Variants of a minibinder against a Bacteroidota thioesterase

The target is a thioesterase from Bacteroidota: MTSTSDTVRLEKFRRDISNPLKLKLFMLRRLPMAYLAGLRIAELTAERATVTVPYKYLTQNPFRSIYFACLSMAAEMASGLLSMMHVQAGSPVSMLVVGLEADFSKKAVGLIRFTSTDGAAIGQAIAESRTTGEGRTVVCTSTGTDAAGDVVAVFRITWSFRAKK

The starting minibinder, which is the first template: GEEERRERQDLTADVREAYLRSMDLLNDVLRSLDDPNSELGAFFGLTADEVRAEVLEMKARITAGYAAFMAVMARLQ

All structures and effects on binding described here are computed predictions, not measurements.

1. Val29, in the binder's first helix, rests against target Leu21 and Leu25. What does Val29Ala do? Result: The replacement is computed to be favorable, and the variant becomes the template. Alanine only grazes the same leucines, which suggests that a small side chain lets the helix settle more comfortably beside them.

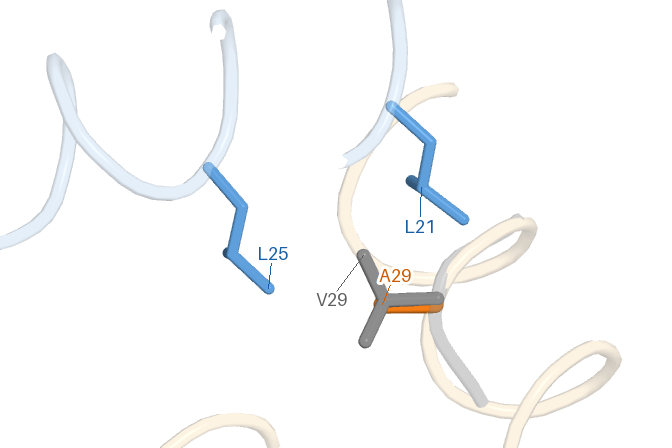
Val29Ala beside target Leu21 and Leu25, with the old side chain in gray, the new one in orange and target residues in blue. Throughout, dashed lines are the polar contacts of just the one model drawn; the text counts only contacts that most of the models share.

2. Binder Leu25, also in the first helix, lies against target Lys24, Leu28 and Tyr35. How does Leu25Tyr fare? Result: Predicted binding is essentially unchanged, and the template stays. The tyrosine keeps target Lys24 and Tyr35 and trades Leu28 for Leu21. Gains and losses elsewhere in the interface may cancel out.

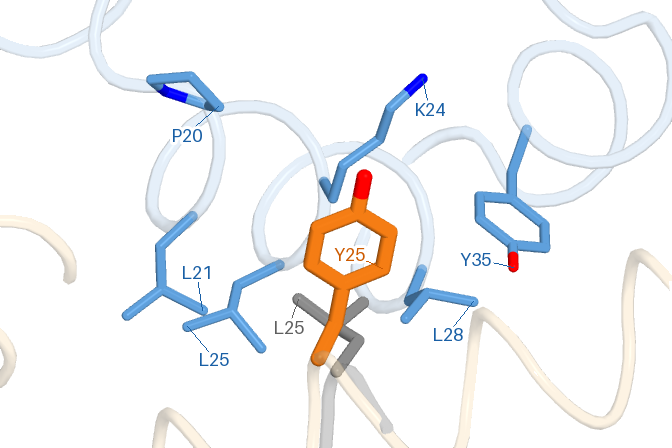
Leu25Tyr among target Leu21, Lys24, Leu28 and Tyr35.

3. Ser22 in the binder's first helix hydrogen-bonds to target Tyr35 through both side chain and backbone. What follows from Ser22Ala? Result: The variant is a poorer predicted binder, so serine stays. Alanine keeps the backbone bond and touches target Leu28 and Tyr35, but this apparently does not make up for losing the hydroxyl's hydrogen bond.

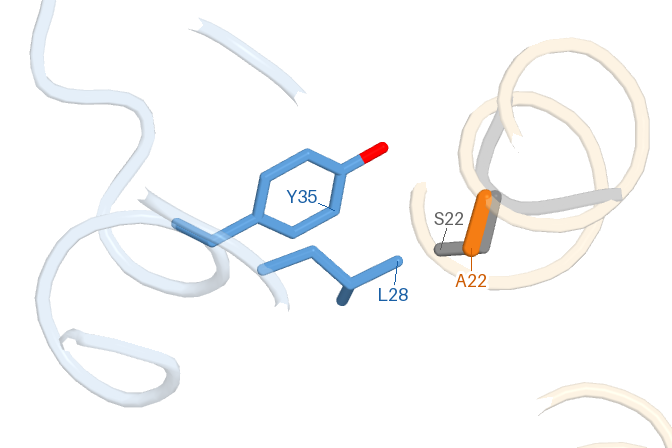
Ser22Ala with target Leu28 and Tyr35.

4. Phe44, in the binder's second helix, sits against target Leu25, Phe26 and Arg29. What is the effect of Phe44Val? Result: It is computed to be strongly unfavorable and is dropped. No reliable bound arrangement emerges. Valine is probably too short to cover the surface that the ring reaches, and its branching near the backbone suits a helix less well.

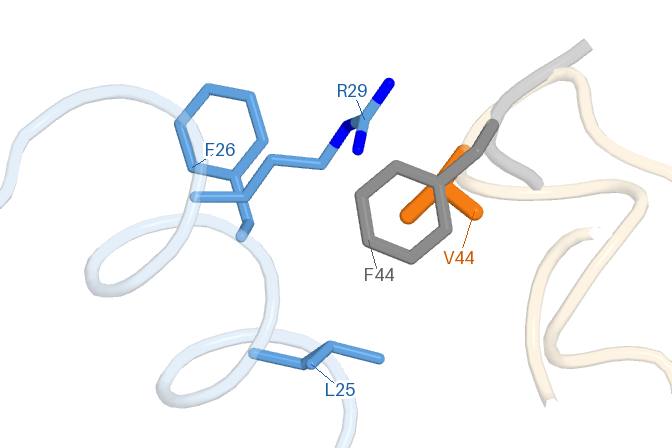
Phe44Val with target Leu25, Phe26 and Arg29.

5. Val51 in the binder's third helix makes no consistent contact with the target. How does Val51Leu compare? Result: This variant is a better predicted binder and takes over as the template. The longer side chain just reaches target Leu25 and may fill out the edge of the hydrophobic interface. Binder Glu39 also loses both a repulsive approach to target Asp16 and a salt bridge with target Lys22, so the cause is uncertain.

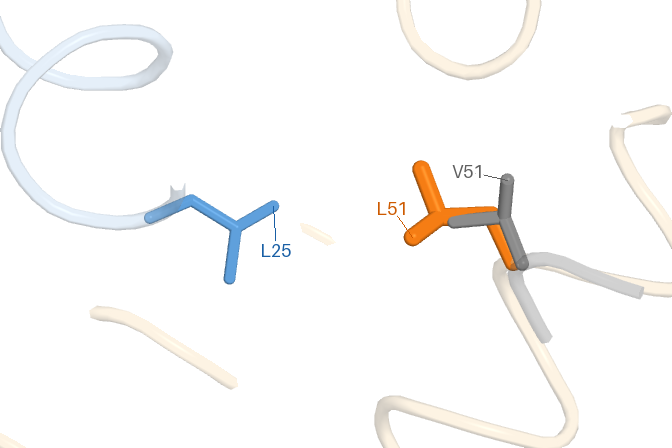
Val51Leu near target Leu25.

6. In the binder, first-helix Leu11 leans on target Tyr57, second-helix Leu40 skims target Leu21, Lys22 and Leu25, and Leu51 grazes target Leu25. What comes of combining Leu11Trp, Leu40Trp and Leu51Val? Result: The combination is computed to be unfavorable and is set aside. Trp40 lies against target Lys22 and Leu25, and Val51 still brushes that leucine. Trp11, however, loses steady contact, and binder Asp14 loses its hydrogen bonds to the target backbone. Undoing the previous replacement may contribute, but the three effects cannot be separated.

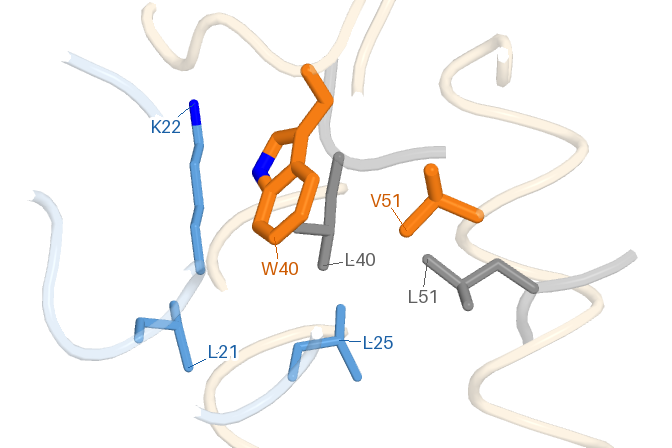
Leu40Trp and Leu51Val with target Leu21, Lys22 and Leu25.

7. Binder Leu25 contacts target Leu21, Lys24, Leu28 and Tyr35, and binder Ala29 brushes target Leu21 and Leu25. Glu54, in the binder's third helix, forms a salt bridge with target Arg29. What do Leu25Gln, Ala29Phe and Glu54Leu do together? Result: They give a much poorer predicted binder that cannot be placed reliably on the target, and none is kept. Lost hydrophobic contact, crowding at position 29 and removal of the salt bridge are all plausible causes.

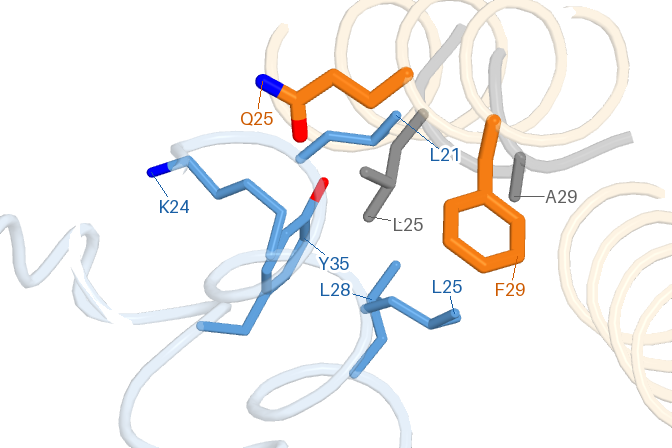
Leu25Gln and Ala29Phe with target Leu21, Lys24, Leu25, Leu28 and Tyr35.

8. Along the binder's first helix, Ser22 hydrogen-bonds to target Tyr35, Leu25 has the contacts just described, and Asp28 lightly touches target Leu21. How does a variant with Ser22Met, Leu25Ile and Asp28Ile fare? Result: The set is computed to be unfavorable, leaving the template as it is. Met22 meets target Leu28, Tyr35 and Leu36, and Ile28 meets target Leu21, but the hydrogen bonds from position 22 disappear and Ile25 retains only target Lys24. This fits a need for the serine hydroxyl, although no single replacement can be blamed.

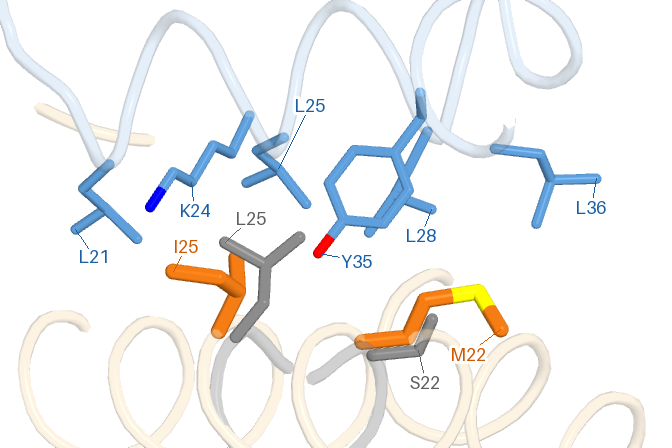
Leu25Ile and Ser22Met with target Lys24, Leu28, Tyr35 and Leu36.

9. Leu46, in the loop between the binder's second and third helices, makes glancing contact with target Arg29. What happens with Leu46Pro? Result: The variant is a far poorer predicted binder, with no dependable placement, and leucine stays. So light a contact hardly explains the loss. Proline restricts the backbone and lacks an amide hydrogen, so it may distort the loop that positions the neighboring helices.

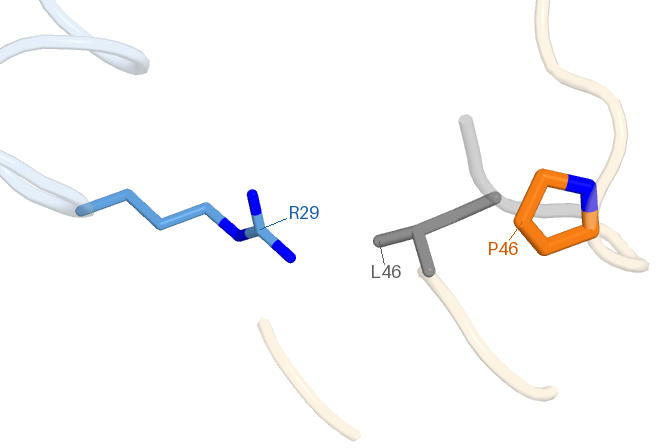
Leu46Pro near target Arg29, with the variant laid onto the template's pose.

10. Binder Phe44 still covers target Leu25, Phe26 and Arg29. What does Phe44Trp do? Result: The replacement is computed to be highly unfavorable, and phenylalanine remains. Tryptophan keeps target Leu25 and Phe26 but loses Arg29, while binder Ser22 loses its side-chain hydrogen bond to target Tyr35. The double ring may be too bulky for the site, shifting other parts of the interface.

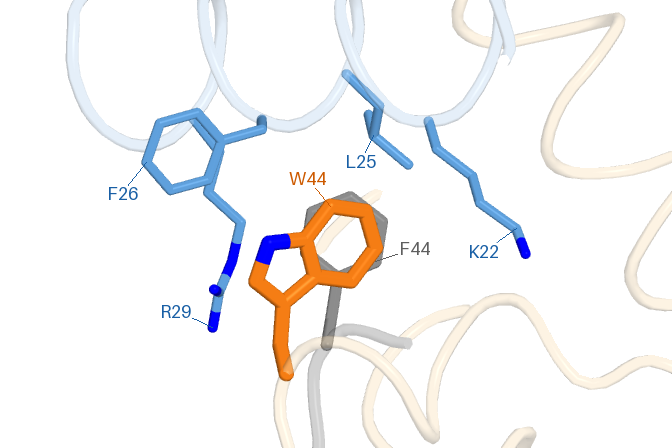
Phe44Trp with target Lys22, Leu25, Phe26 and Arg29.

11. Asp14 in the binder's first helix touches target Lys56, Tyr57 and Leu58 and hydrogen-bonds to the backbone of Tyr57 and Leu58. What is the effect of Asp14Glu? Result: A better predicted binder emerges and becomes the template. Glutamate keeps these contacts and adds a salt bridge with target Lys56. Its extra length may let the charged group sit more easily than that of aspartate.

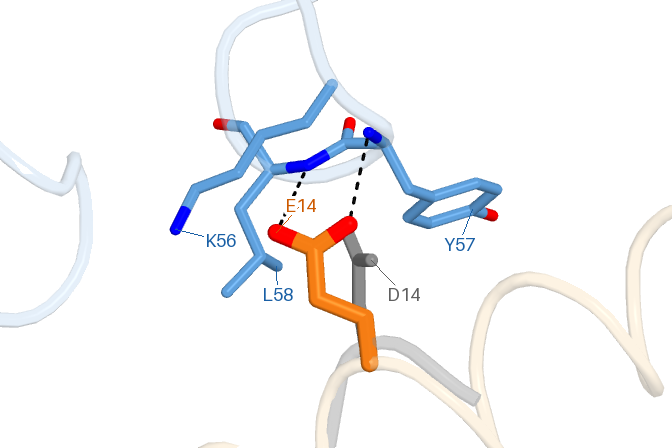
Asp14Glu with target Lys56, Tyr57 and Leu58.

12. Binder Glu14 now engages target Lys56, Tyr57 and Leu58, while binder Asp28 and Leu46 graze target Leu21 and Arg29, respectively. What follows from Glu14Ile, Asp28Thr and Leu46Ala? Result: Together they are computed to be very unfavorable, yield no trustworthy complex and are discarded. Isoleucine and threonine both branch near the backbone and may weaken the first helix, and alanine may support the loop less well. Their separate contributions are unknown.

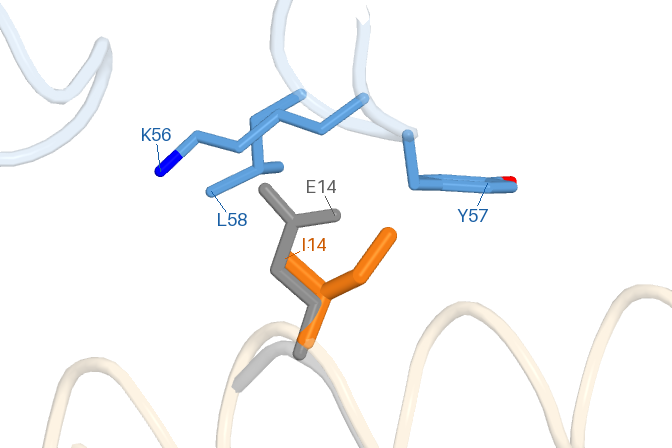
Glu14Ile near target Lys56, Tyr57 and Leu58, with the variant laid onto the template's pose.

13. The template's Glu14 has its salt bridge with target Lys56 and its hydrogen bonds to the backbone of target Tyr57 and Leu58. How does Glu14Ala compare? Result: It is computed to be favorable and enters the template. Alanine simply rests on target Tyr57, binder Asp10 gains contact with that residue, and binder Ser22 regains a backbone hydrogen bond to target Tyr35. The polar contacts at position 14 are evidently dispensable. Alanine favors a helix and avoids the cost of stripping water from a charge, which may outweigh them.

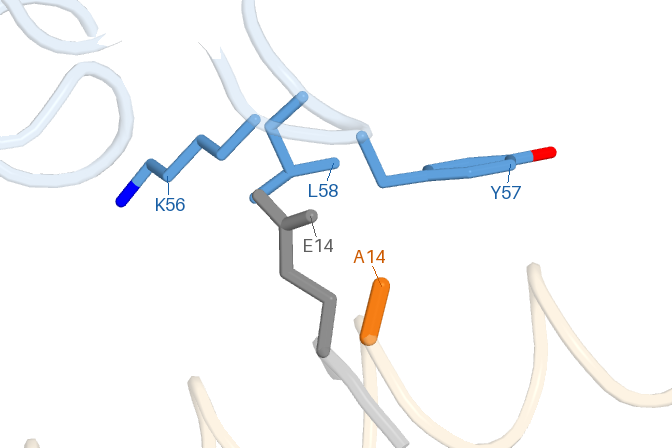
Glu14Ala with target Lys56, Tyr57 and Leu58.

14. In the binder's first helix, Asp10 lies against target Tyr57 and Arg21 brushes target Tyr35. In its second, Glu39 forms a salt bridge with target Lys12. What do Asp10Lys, Arg21Ala and Glu39Asp do together? Result: The variant is a better predicted binder, and all three pass into the template. Lys10 and Ala21 keep their predecessors' contacts, while Asp39 pairs with target Lys22 instead and sits near the like charge of target Asp16. These contacts do not clearly explain the gain, and no one replacement can be credited.

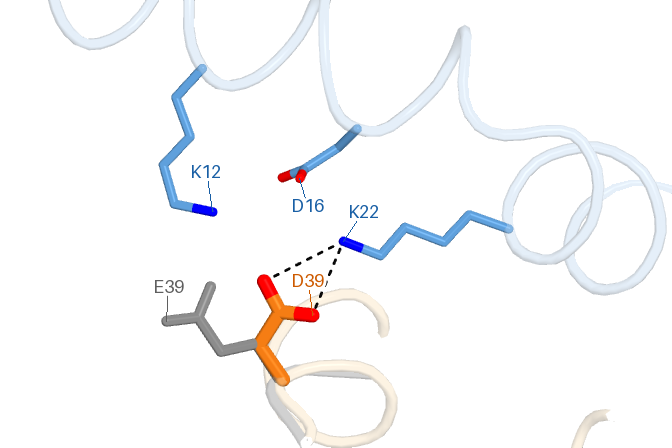
Glu39Asp with target Lys12, Asp16 and Lys22.

15. Ala42 in the binder's second helix has no lasting contact with the target. What happens with Ala42Pro? Result: The replacement is computed to be about neutral, and the template keeps alanine. Proline makes no steady contact either. It may be tolerated because it lies near the start of the helix, where its missing amide hydrogen matters less.

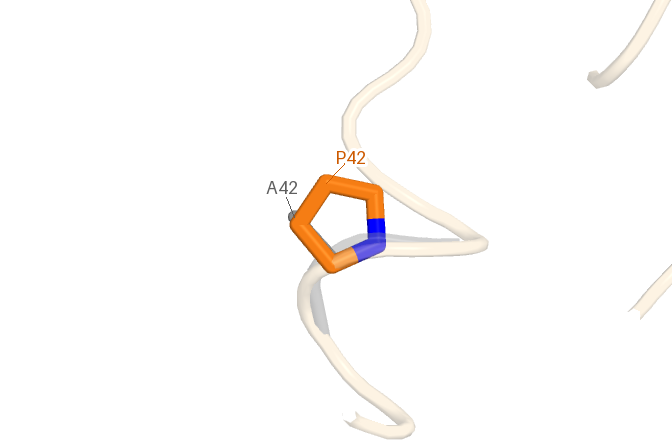
Ala42Pro, with no target residue close enough to be drawn.

16. Binder Phe44 rests on target Leu25, Phe26 and Arg29. How does Phe44Tyr fare? Result: Predicted binding is about the same, so the template is retained. Tyrosine preserves these contacts and adds a hydrogen bond to the backbone of target Lys22, with no clear benefit. Taken with valine and tryptophan, this suggests that the size and shape of a single aromatic ring matter most here.

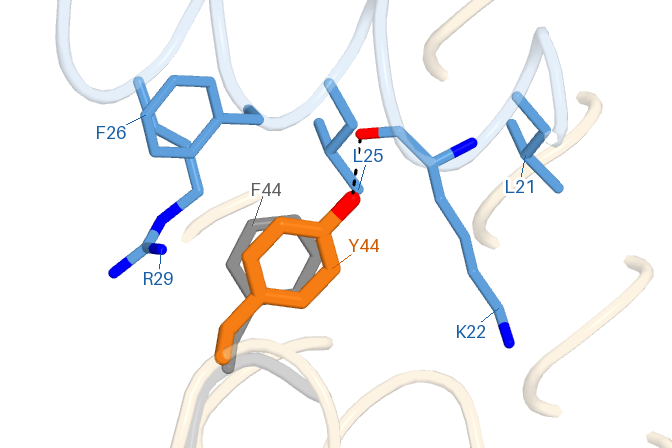
Phe44Tyr with target Lys22, Leu25, Phe26 and Arg29.

The best design overall is variant 14, a far better predicted binder than the start. It carries Asp10Lys, Asp14Ala, Arg21Ala, Val29Ala, Glu39Asp and Val51Leu, and its interface is modelled with confidence.

Its sequence is: GEEERRERQKLTAAVREAYLASMDLLNDALRSLDDPNSDLGAFFGLTADELRAEVLEMKARITAGYAAFMAVMARLQ

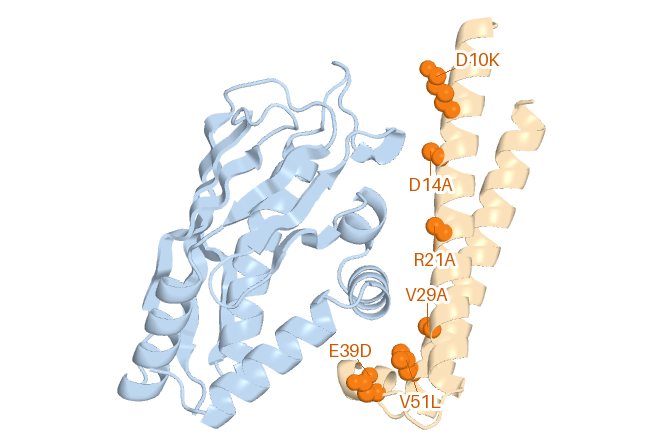
The whole final complex, with the target in pale blue, the binder in pale orange and the side chains that differ from the start as orange spheres.

What does this target want from a binder? The predictions favor hydrophobic cover for the helical surface around target Leu25, Phe26 and Leu28. Binder position 44 does best with phenylalanine or tyrosine, supported by binder Leu25 (where tyrosine is tolerated), Leu26, Leu40, Leu51 and Ile62. Serine is favored at binder position 22, where it hydrogen-bonds to target Tyr35, and alanine at positions 14 and 29. Binder Lys10, Leu11 and Ala14 gather around target Tyr57, and binder Phe43 lies against target Asp16 and Lys22. Salt bridges join binder Asp39 to target Lys22 and binder Glu54 to target Arg29, though neither position is varied alone.

The predictions argue against valine or tryptophan at binder position 44, proline at loop position 46 and removal of the Ser22 hydroxyl. They also caution against judging a design by its polar contacts alone: an added hydrogen bond at position 44 brings no clear gain, and at position 14 alanine is favored over a glutamate that forms both hydrogen bonds and a salt bridge.